# Nanobody swaps at the surface of RecX

The target is regulatory protein RecX from Desulfobotulus.

Target sequence: MSEDLSASQKNALAMALAMLSRRSLSRMELHRRLLKKGVGEKDADSVLTICMERGYIDENERAFQIVQSALRSGYGPRRIHADLRKGGIPDDLGERMLEESLKESGENILTRTALRKLSTIHENNPLKRKAKLYRFLISRGFPSPDILDFIQTLD

Starting nanobody, numbered sequentially along the chain: QVQLQESGGGLVQAGGSLRLSCAASGYGFSIFLMGWYRQAPGKEREFVAAINSDGTAGYADSVKGRFTISRDNAKNTVYLQMNSLKPEDTAVYYCAAHRLLYGRTTYWGQGTQVTVSS

This is the structural model for those sequences.
């Protein structure tokens, strides 16, 4: 079986390996970067297949990085789903990674984000304070039932 | 099951300080959202302060700058340091532990009386 690569494919593969040595990339991210560097679509597709077959792409690690960054910034699942899609993570992998990460620390992220926001709200009226907090947490992508469970702890 | 016991309440002059403690027994203290609440005679219970498992704290406006909540996960204890006390702070103070995974489960202490005389 022939494994010979053309000169253009060898150059594209070397470029891909250099990019992957610096950080984890999804298939989509690597493909996009190769095209941006002027690699032809056919050569980029061939190199992507080689990188996948040889295990140079670790989409699990990339998905984990995307989720952890968003959680540290105080975002909820709806925003994290959007970030995973933007990063080219397949929906089933992204959903699994998010679920696993939230099981470990998910309630902590909402609660931390909510308490930090509460410290900036200067409102004596309990209903208005709760409304301001609710709107903020919705905008951060947290689910309404989880927000309401937290807000009940302020009663 | 989590059991909570408050201590440190008492009588204090206006402008004084008290430190409340809440000792928890049972599993899982380090994962709970811990809170202090108070109820004055004839009034509804109100939120005072809460502290997350990672140490992030939040306060009601009426106590900001005067009260500090803290926790010691090694001792399974949460504290409320109350400074610059006012007669309006007179109440029974309750400790609560909240678990917010898949709904809310809350455990309450029995309360400790704080009385601030003018």
């Amino acid at each position: 079986m022939s494994e010979d690569l053309s000169a253009s494919q060898k150059n594209a593969l070397a470029m891909a390996l250099a990019m992957l040595s610096r950080r984890s990339l999804s298939r989509m991210e690597l493909h996009r970067r190769l095209l941006k560097k002027g690699v032809g679509e056919k050569d980029a597709d061939s190199v992507l297949t080689i990188c996948m077959e040889r295990g140079y792409i670790d989409e699990n690690e990339r998905a984990f990085q995307i989720v952890q960054s968003a959680l540290r910034s105080g975002y909820g699942p709806r925003r994290i789903h959007a970030d995973l899609r933007k990063g080219g993570i397949p929906d089933d992998l992204g959903e699994r990674m998010l679920e696993e990460s939230l099981k470990e620390s998910g309630e902590n992220i909402l609660t931390r984000t909510a308490l930090r926001k509460l410290s900036t709200i200067h409102e004596n009226n309990p209903l208005k304070r709760k409304a301001k907090l609710y709107r903020f947490l919705i905008s951060r992508g947290f689910p309404s039932p989880d927000i309401l469970d937290f807000i009940q702890t302020l009663d | 099951q989590v059991q909570l016991q408050e201590s440190g309440g008492g009588l204090v002059q206006a402008g004084g300080s008290l430190r409340l403690s809440c000792a928890a027994s049972g599993y899982g203290f380090s994962i709970f959202l811990m809170g202090w609440y108070r109820q004055a005679p004839g009034k509804e219970r109100e939120f005072v302060a809460a502290i997350n498992s990672d140490g992030t704290a939040g306060y009601a406006d009426s106590v900001k700058g005067r009260f500090t909540i803290s926790r010691d996960n090694a001792k399974n204890t949460v504290y409320l340091q109350m400074n610059s006390l006012k007669p309006e702070d007179t109440a029974v103070y309750y400790c609560a532990a909240h678990r917010l995974l898949y709904g809310r489960t809350t455990y309450w202490g029995q309360g400790t009386q704080v009385t601030v005389s003018s």

All structures here are computer models, and every effect on binding is predicted from them rather than measured.

## The CDR loops against the target's helices

What follows from swapping the nanobody's Ile31 to His (CDR1), Ala50 to Phe (CDR2) and Leu101 to Ile (CDR3)?

Result: The candidate ranks worse. Ala50 sat at the edge of target Leu115, and the backbone of Leu101 hydrogen-bonded to target Glu107. The nanobody now docks differently, with Phe50 against target Ala14, Leu17 and Ala18, Ile101 against target Gly55 and Tyr56, and His31 without a steady partner. The starting design remains the parent sequence.

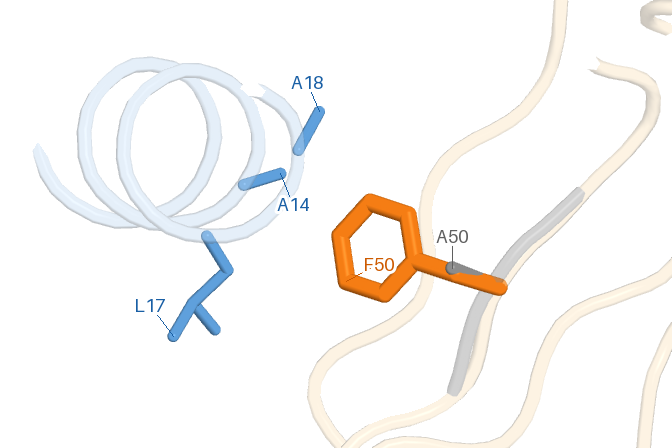
Ala50 to Phe near target Ala14, Leu17 and Ala18, with the old binder overlaid on the new pose (old side chain gray, new orange, target residues blue). The close-ups each come from a single predicted structure, whose polar contacts are dashed; the text follows the consensus of the predictions, so the two can differ.

How does the nanobody fare with Ser53 to Lys, Tyr59 to Asp, Leu101 to Arg and Gly103 to Ser?

Result: Predicted affinity falls sharply. Ser53 had hydrogen-bonded to target Asn108 and Leu101 to target Glu107, but the candidate has no reliable placement. Several new charges arrive together, so none can be singled out.

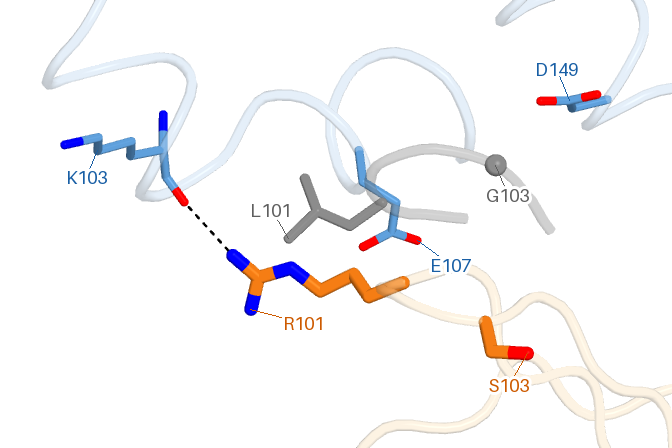
Leu101 to Arg and Gly103 to Ser, with target Lys103, Glu107 and Asp149.

What about Leu33 to Ile in CDR1, with Ser53 to Met and Gly58 to Phe in CDR2?

Result: This is a large predicted loss, with no dependable binding mode. Leu33 lay against target Thr111, Phe150 and Thr153, where the earlier branching of Ile may fit poorly. Met53 also gives up the hydroxyl available to target Asn108.

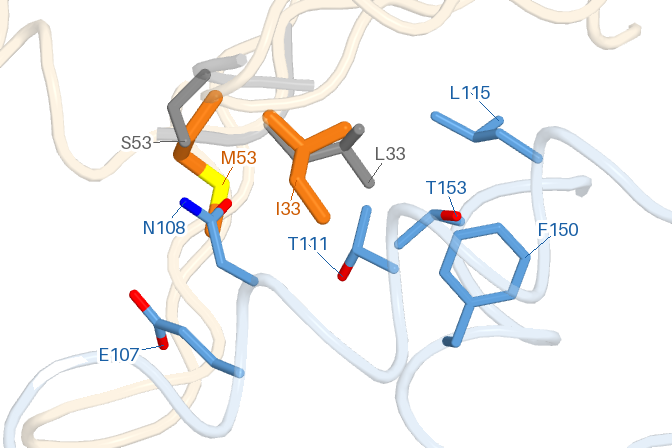
Leu33 to Ile and Ser53 to Met, overlaid on the earlier pose, with target Glu107, Asn108, Thr111, Leu115, Phe150 and Thr153.

Does Arg99 to Lys in CDR3 make a difference?

Result: The ranking is essentially unchanged. Arg99 only grazed target Glu107, and Lys keeps the charge without a steady contact. A hydrogen bond from framework Asp61 to the backbone of target Glu123 disappears at no evident cost. The parent sequence stays.

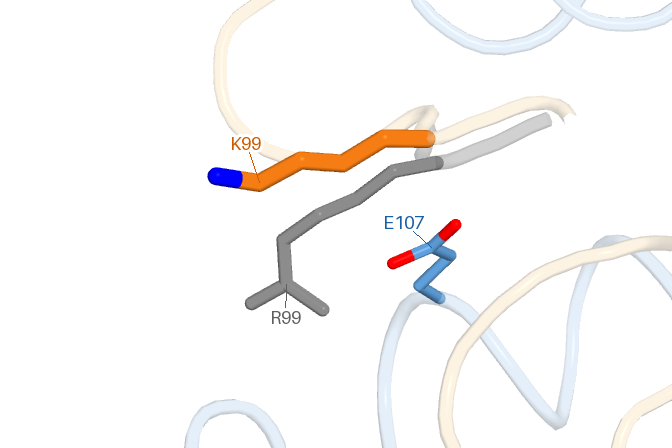
Arg99 to Lys beside target Glu107.

And Ser53 to Thr on its own?

Result: The prediction is about level, and the swap is not kept. Both residues carry a hydroxyl and hydrogen-bond to target Asn108, so the extra methyl seems to add little.

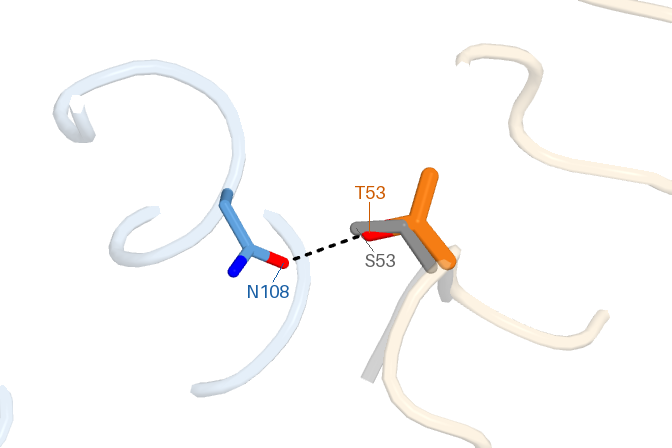
Ser53 to Thr beside target Asn108.

How do Ala50 to Tyr, Ala57 to Arg, His98 to Asn and Gly103 to Arg work together?

Result: They are predicted to destabilize the complex severely, leaving its arrangement uncertain. The alanines bordered target Leu115, and Gly103 bordered target Asp149. Large replacements may crowd these spots, while Asn98 lacks the ring that rested on target Thr153.

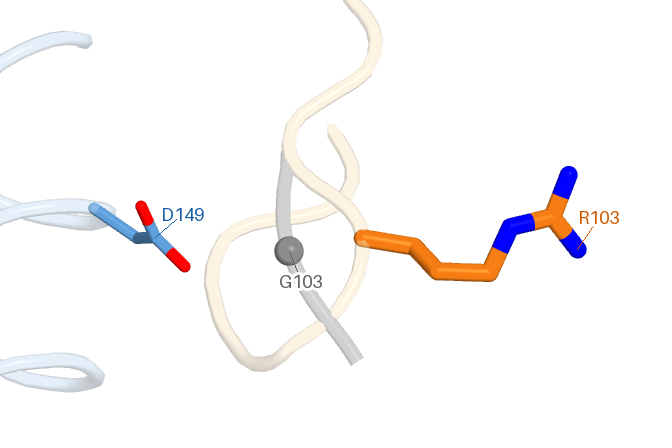
Gly103 to Arg, overlaid on the earlier pose, near target Asp149.

## Charged and polar contacts in CDR2 and CDR3

What does Asp54 to Glu do in CDR2?

Result: Predicted affinity rises. The salt bridge to target Arg112 persists, while packing moves from that arginine to target Asn108. The extra methylene plausibly lets the acid reach its partner while lying along the helix. Although nanobody Asn52 loses its packing on target Thr111 and Asp61 its bond to target Glu123, this becomes the parent sequence.

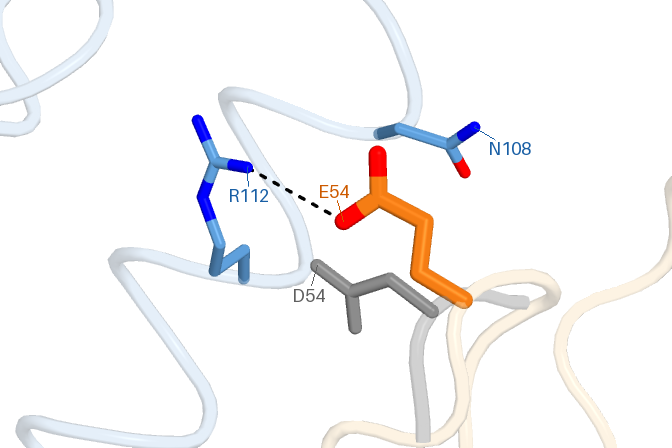
Asp54 to Glu with target Asn108 and Arg112.

What happens with Ser53 to Thr, Tyr59 to Phe, Arg99 to Tyr and Arg104 to Phe?

Result: The candidate comes out far behind in the prediction and finds no convincing fit. In this parent, Arg99 forms a salt bridge with target Glu107, while Arg104 lies against target Asp149 and hydrogen-bonds to target Gln152. Aromatic rings probably suit this acidic surface less well. Thr53, neutral earlier, is a less likely cause.

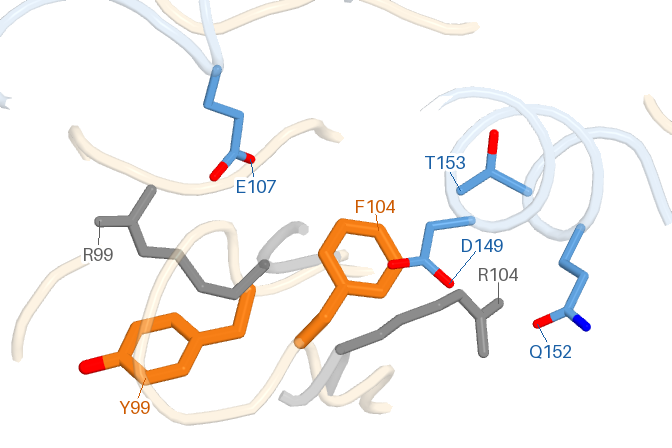
Arg104 to Phe and Arg99 to Tyr, overlaid on the earlier pose, with target Glu107, Asp149, Gln152 and Thr153.

What is the effect of Thr56 to Ser, Leu100 to Phe and Leu101 to Asp?

Result: Predicted affinity drops steeply. Thr56 had rested on target Arg112, Leu100 on target Glu107, Asp149 and Phe150, and Leu101 on target Glu107 and Asp146. The nanobody relocates, putting Phe100 against target Gly55 and Tyr56 and leaving Asp101 without a stable contact. Repulsion between Asp101 and the acids at the original site may contribute.

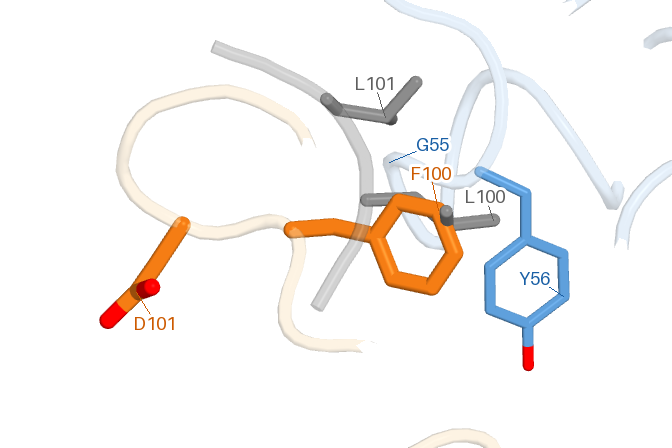
Leu100 to Phe and Leu101 to Asp, with the old binder overlaid on the new pose, near target Gly55 and Tyr56.

Where do Thr56 to Tyr, Gly58 to Ser, Leu101 to Val and Arg104 to Leu leave the design?

Result: It ranks much worse, and its position cannot be modelled reliably. Leu104 cannot supply arginine's side-chain hydrogen bond to target Gln152, and the shorter Val101 may fall short of target Glu107 and Asp146. The CDR2 swaps could matter too.

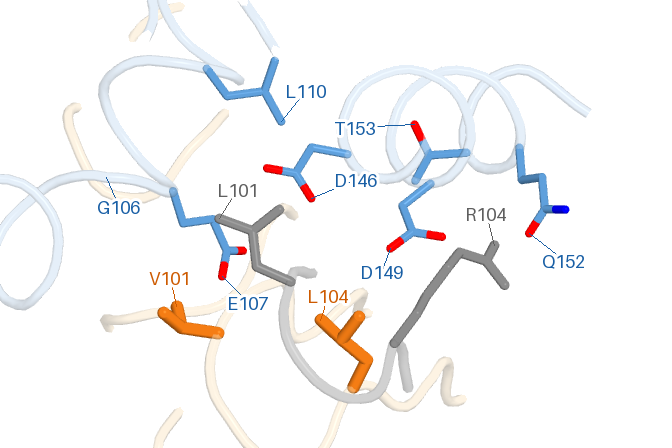
Arg104 to Leu and Leu101 to Val, overlaid on the earlier pose, with target Gly106, Glu107, Leu110, Asp146, Asp149, Gln152 and Thr153.

How does the set Thr56 to Val, Tyr59 to Phe, Arg99 to Ser and Leu101 to Asn compare?

Result: A heavy predicted loss follows, with no trustworthy docking. Val56 keeps threonine's shape beside target Arg112 but lacks its hydroxyl. Ser99 cannot form the salt bridge to target Glu107, and Asn101 offers less nonpolar surface. Their separate effects are unknown.

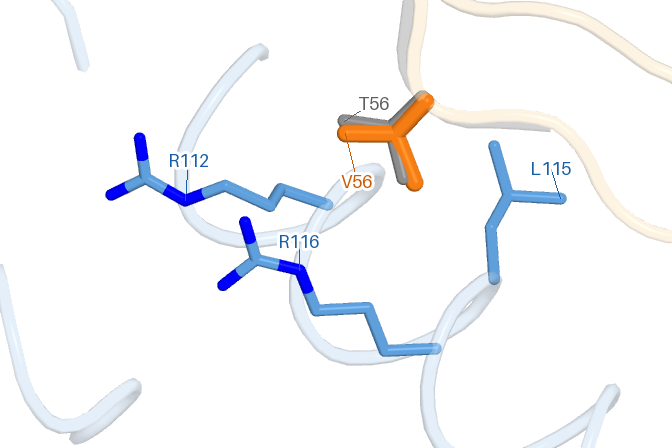
Thr56 to Val, overlaid on the earlier pose, with target Arg112, Leu115 and Arg116.

What comes of Asn52 to Asp, Glu54 to Leu and Ala57 to Ser, all in CDR2?

Result: The candidate falls far behind in the prediction, with its placement unresolved. Asn52 had hydrogen-bonded to target Thr111 and lain against target Leu115. Asp puts a charge beside that nonpolar residue, while Leu54 cannot pair with target Arg112. Either could be costly.

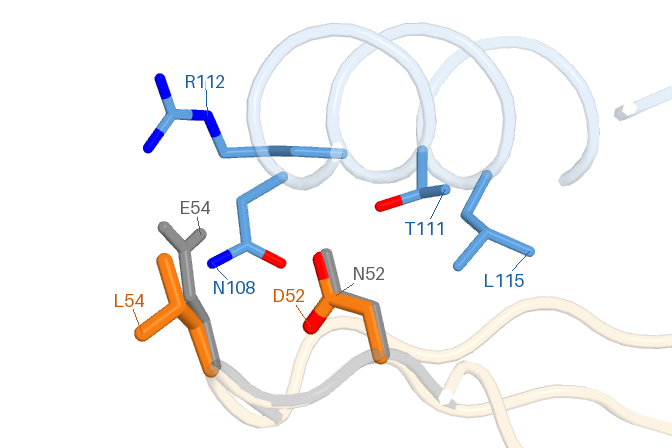
Asn52 to Asp and Glu54 to Leu, overlaid on the earlier pose, with target Asn108, Thr111, Arg112 and Leu115.

## The helix face from Asn108 to Ser119 and the CDR3 edge

What do Leu33 to Met, Ser53 to Gly and Gly58 to Leu change?

Result: They are predicted to stabilize the complex. Gly58 hardly reached the target, whereas Leu58 covers target Leu115, Leu118 and Ser119, plausibly burying nonpolar surface. Met33 adds target Leu115 to the old leucine's contacts, and Gly53 bonds to target Asn108 through its backbone.

Nearby, nanobody Asn52 gains a hydrogen bond to the backbone of target Asn108 and Thr56 reaches target Leu115, while framework Tyr37 and Phe47 lose packing. The credit cannot be divided, and all three swaps enter the parent sequence.

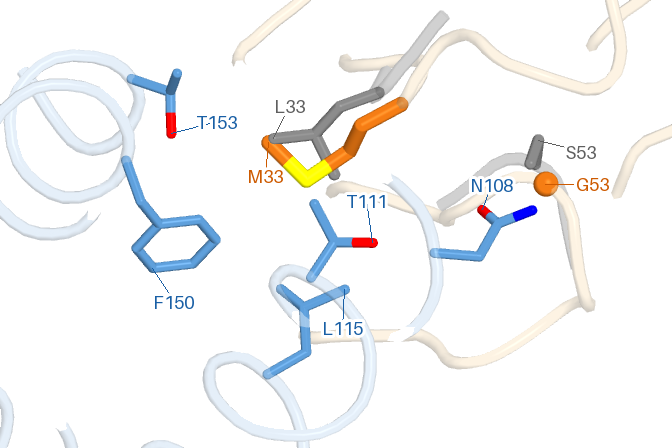
Leu33 to Met and Ser53 to Gly, with target Asn108, Thr111, Leu115, Phe150 and Thr153.

How much does Tyr102 to Arg in CDR3 matter?

Result: It ranks far worse. Tyr102 only brushed target Lys103, and Arg102 finds no lasting partner. Yet the nanobody shifts: Met33 and Tyr37 lose their packing and hydrogen bond, respectively, at target Thr153, and Leu100 leaves target Asp149. The tyrosine's slight contact does not explain this. It may support the loop's shape, or arginine may be repelled by the lysine.

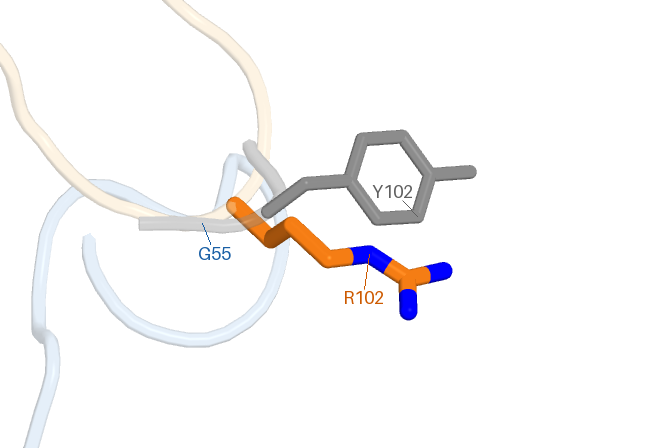
Tyr102 to Arg, with the old binder overlaid on the new pose, near target Gly55.

What is the outcome of Ser30 to Thr, Met33 to Leu, Ala57 to Thr and Arg99 to Lys?

Result: This is a predicted gain, and the candidate becomes the parent sequence. Ser30 only skirted target Asn108, but Thr30 forms a backbone hydrogen bond to it. Thr57 lightly meets target Leu115, which Leu33 no longer reaches. Lys99 gives up the salt bridge to target Glu107. Neither that bridge nor Met33 appears essential, though no single swap can claim the gain.

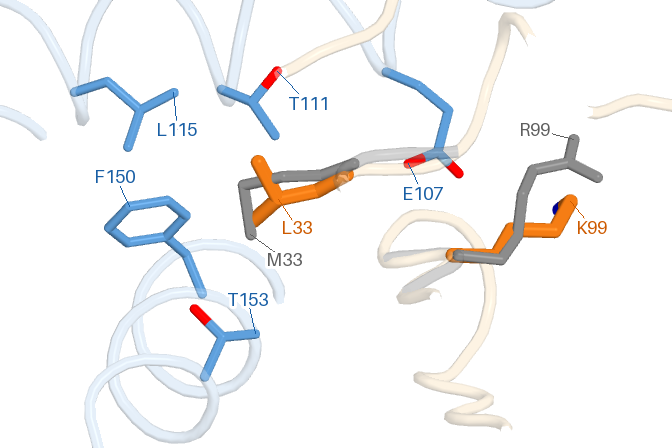
Met33 to Leu and Arg99 to Lys, with target Glu107, Thr111, Leu115, Phe150 and Thr153.

How does the design respond to Gly53 to Asn, Thr57 to Trp and Leu101 to Asn?

Result: Predicted affinity falls a long way, and no clear binding mode emerges. Leu101 had nestled against target Gly106, Glu107 and Asp146, a fit that polar Asn may not reproduce. Asn53 could disturb the backbone bond to target Asn108, and Trp57 may be too bulky beside target Leu115.

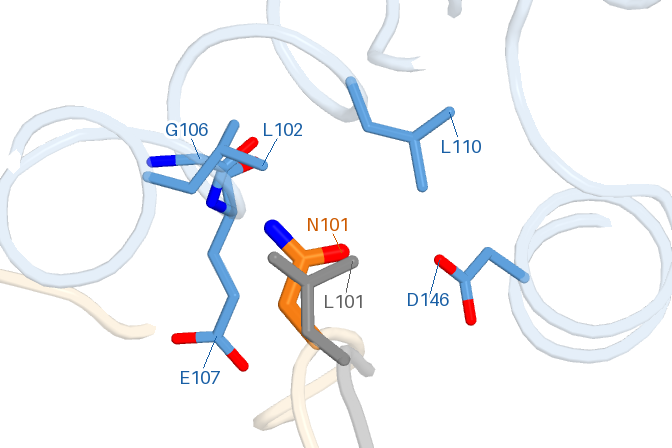
Leu101 to Asn with target Leu102, Gly106, Glu107, Leu110 and Asp146.

## What RecX wants from a binder

The best design carries Ser30 to Thr, Ser53 to Gly, Asp54 to Glu, Ala57 to Thr, Gly58 to Leu and Arg99 to Lys. It ranks far better than the start, with a confidently predicted interface.

Its sequence: QVQLQESGGGLVQAGGSLRLSCAASGYGFTIFLMGWYRQAPGKEREFVAAINGEGTTLYADSVKGRFTISRDNAKNTVYLQMNSLKPEDTAVYYCAAHKLLYGRTTYWGQGTQVTVSS

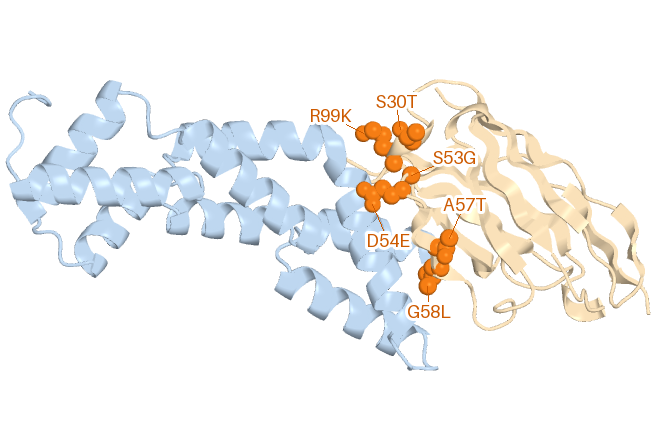
The whole final complex, target pale blue and binder pale orange, with side chains that differ from the start as orange spheres.

The predictions favor aliphatic side chains along the target's helices: Leu or Met at nanobody position 33 against target Thr111, Phe150 and Thr153, and Leu58 over target Leu115 and Leu118. In CDR3, Leu100 and Leu101 provide packing while their backbones bond to target Glu107.

Around these, the models favor Glu54 opposite target Arg112, the clearest gain from a single swap. Nanobody Thr30, Asn52 and a small residue at 53 hydrogen-bond to target Asn108. Arg104 holds target Asp149 and Gln152, while Tyr37 and His98 meet target Thr153. Position 99 accepts Arg or Lys.

The clearest swap to avoid is Tyr102 to Arg. Candidates that replace Leu101 or Arg104, remove the acid at 54, or put large residues at 50 or 57 also rank worse, though always alongside other swaps, so those warnings are less certain.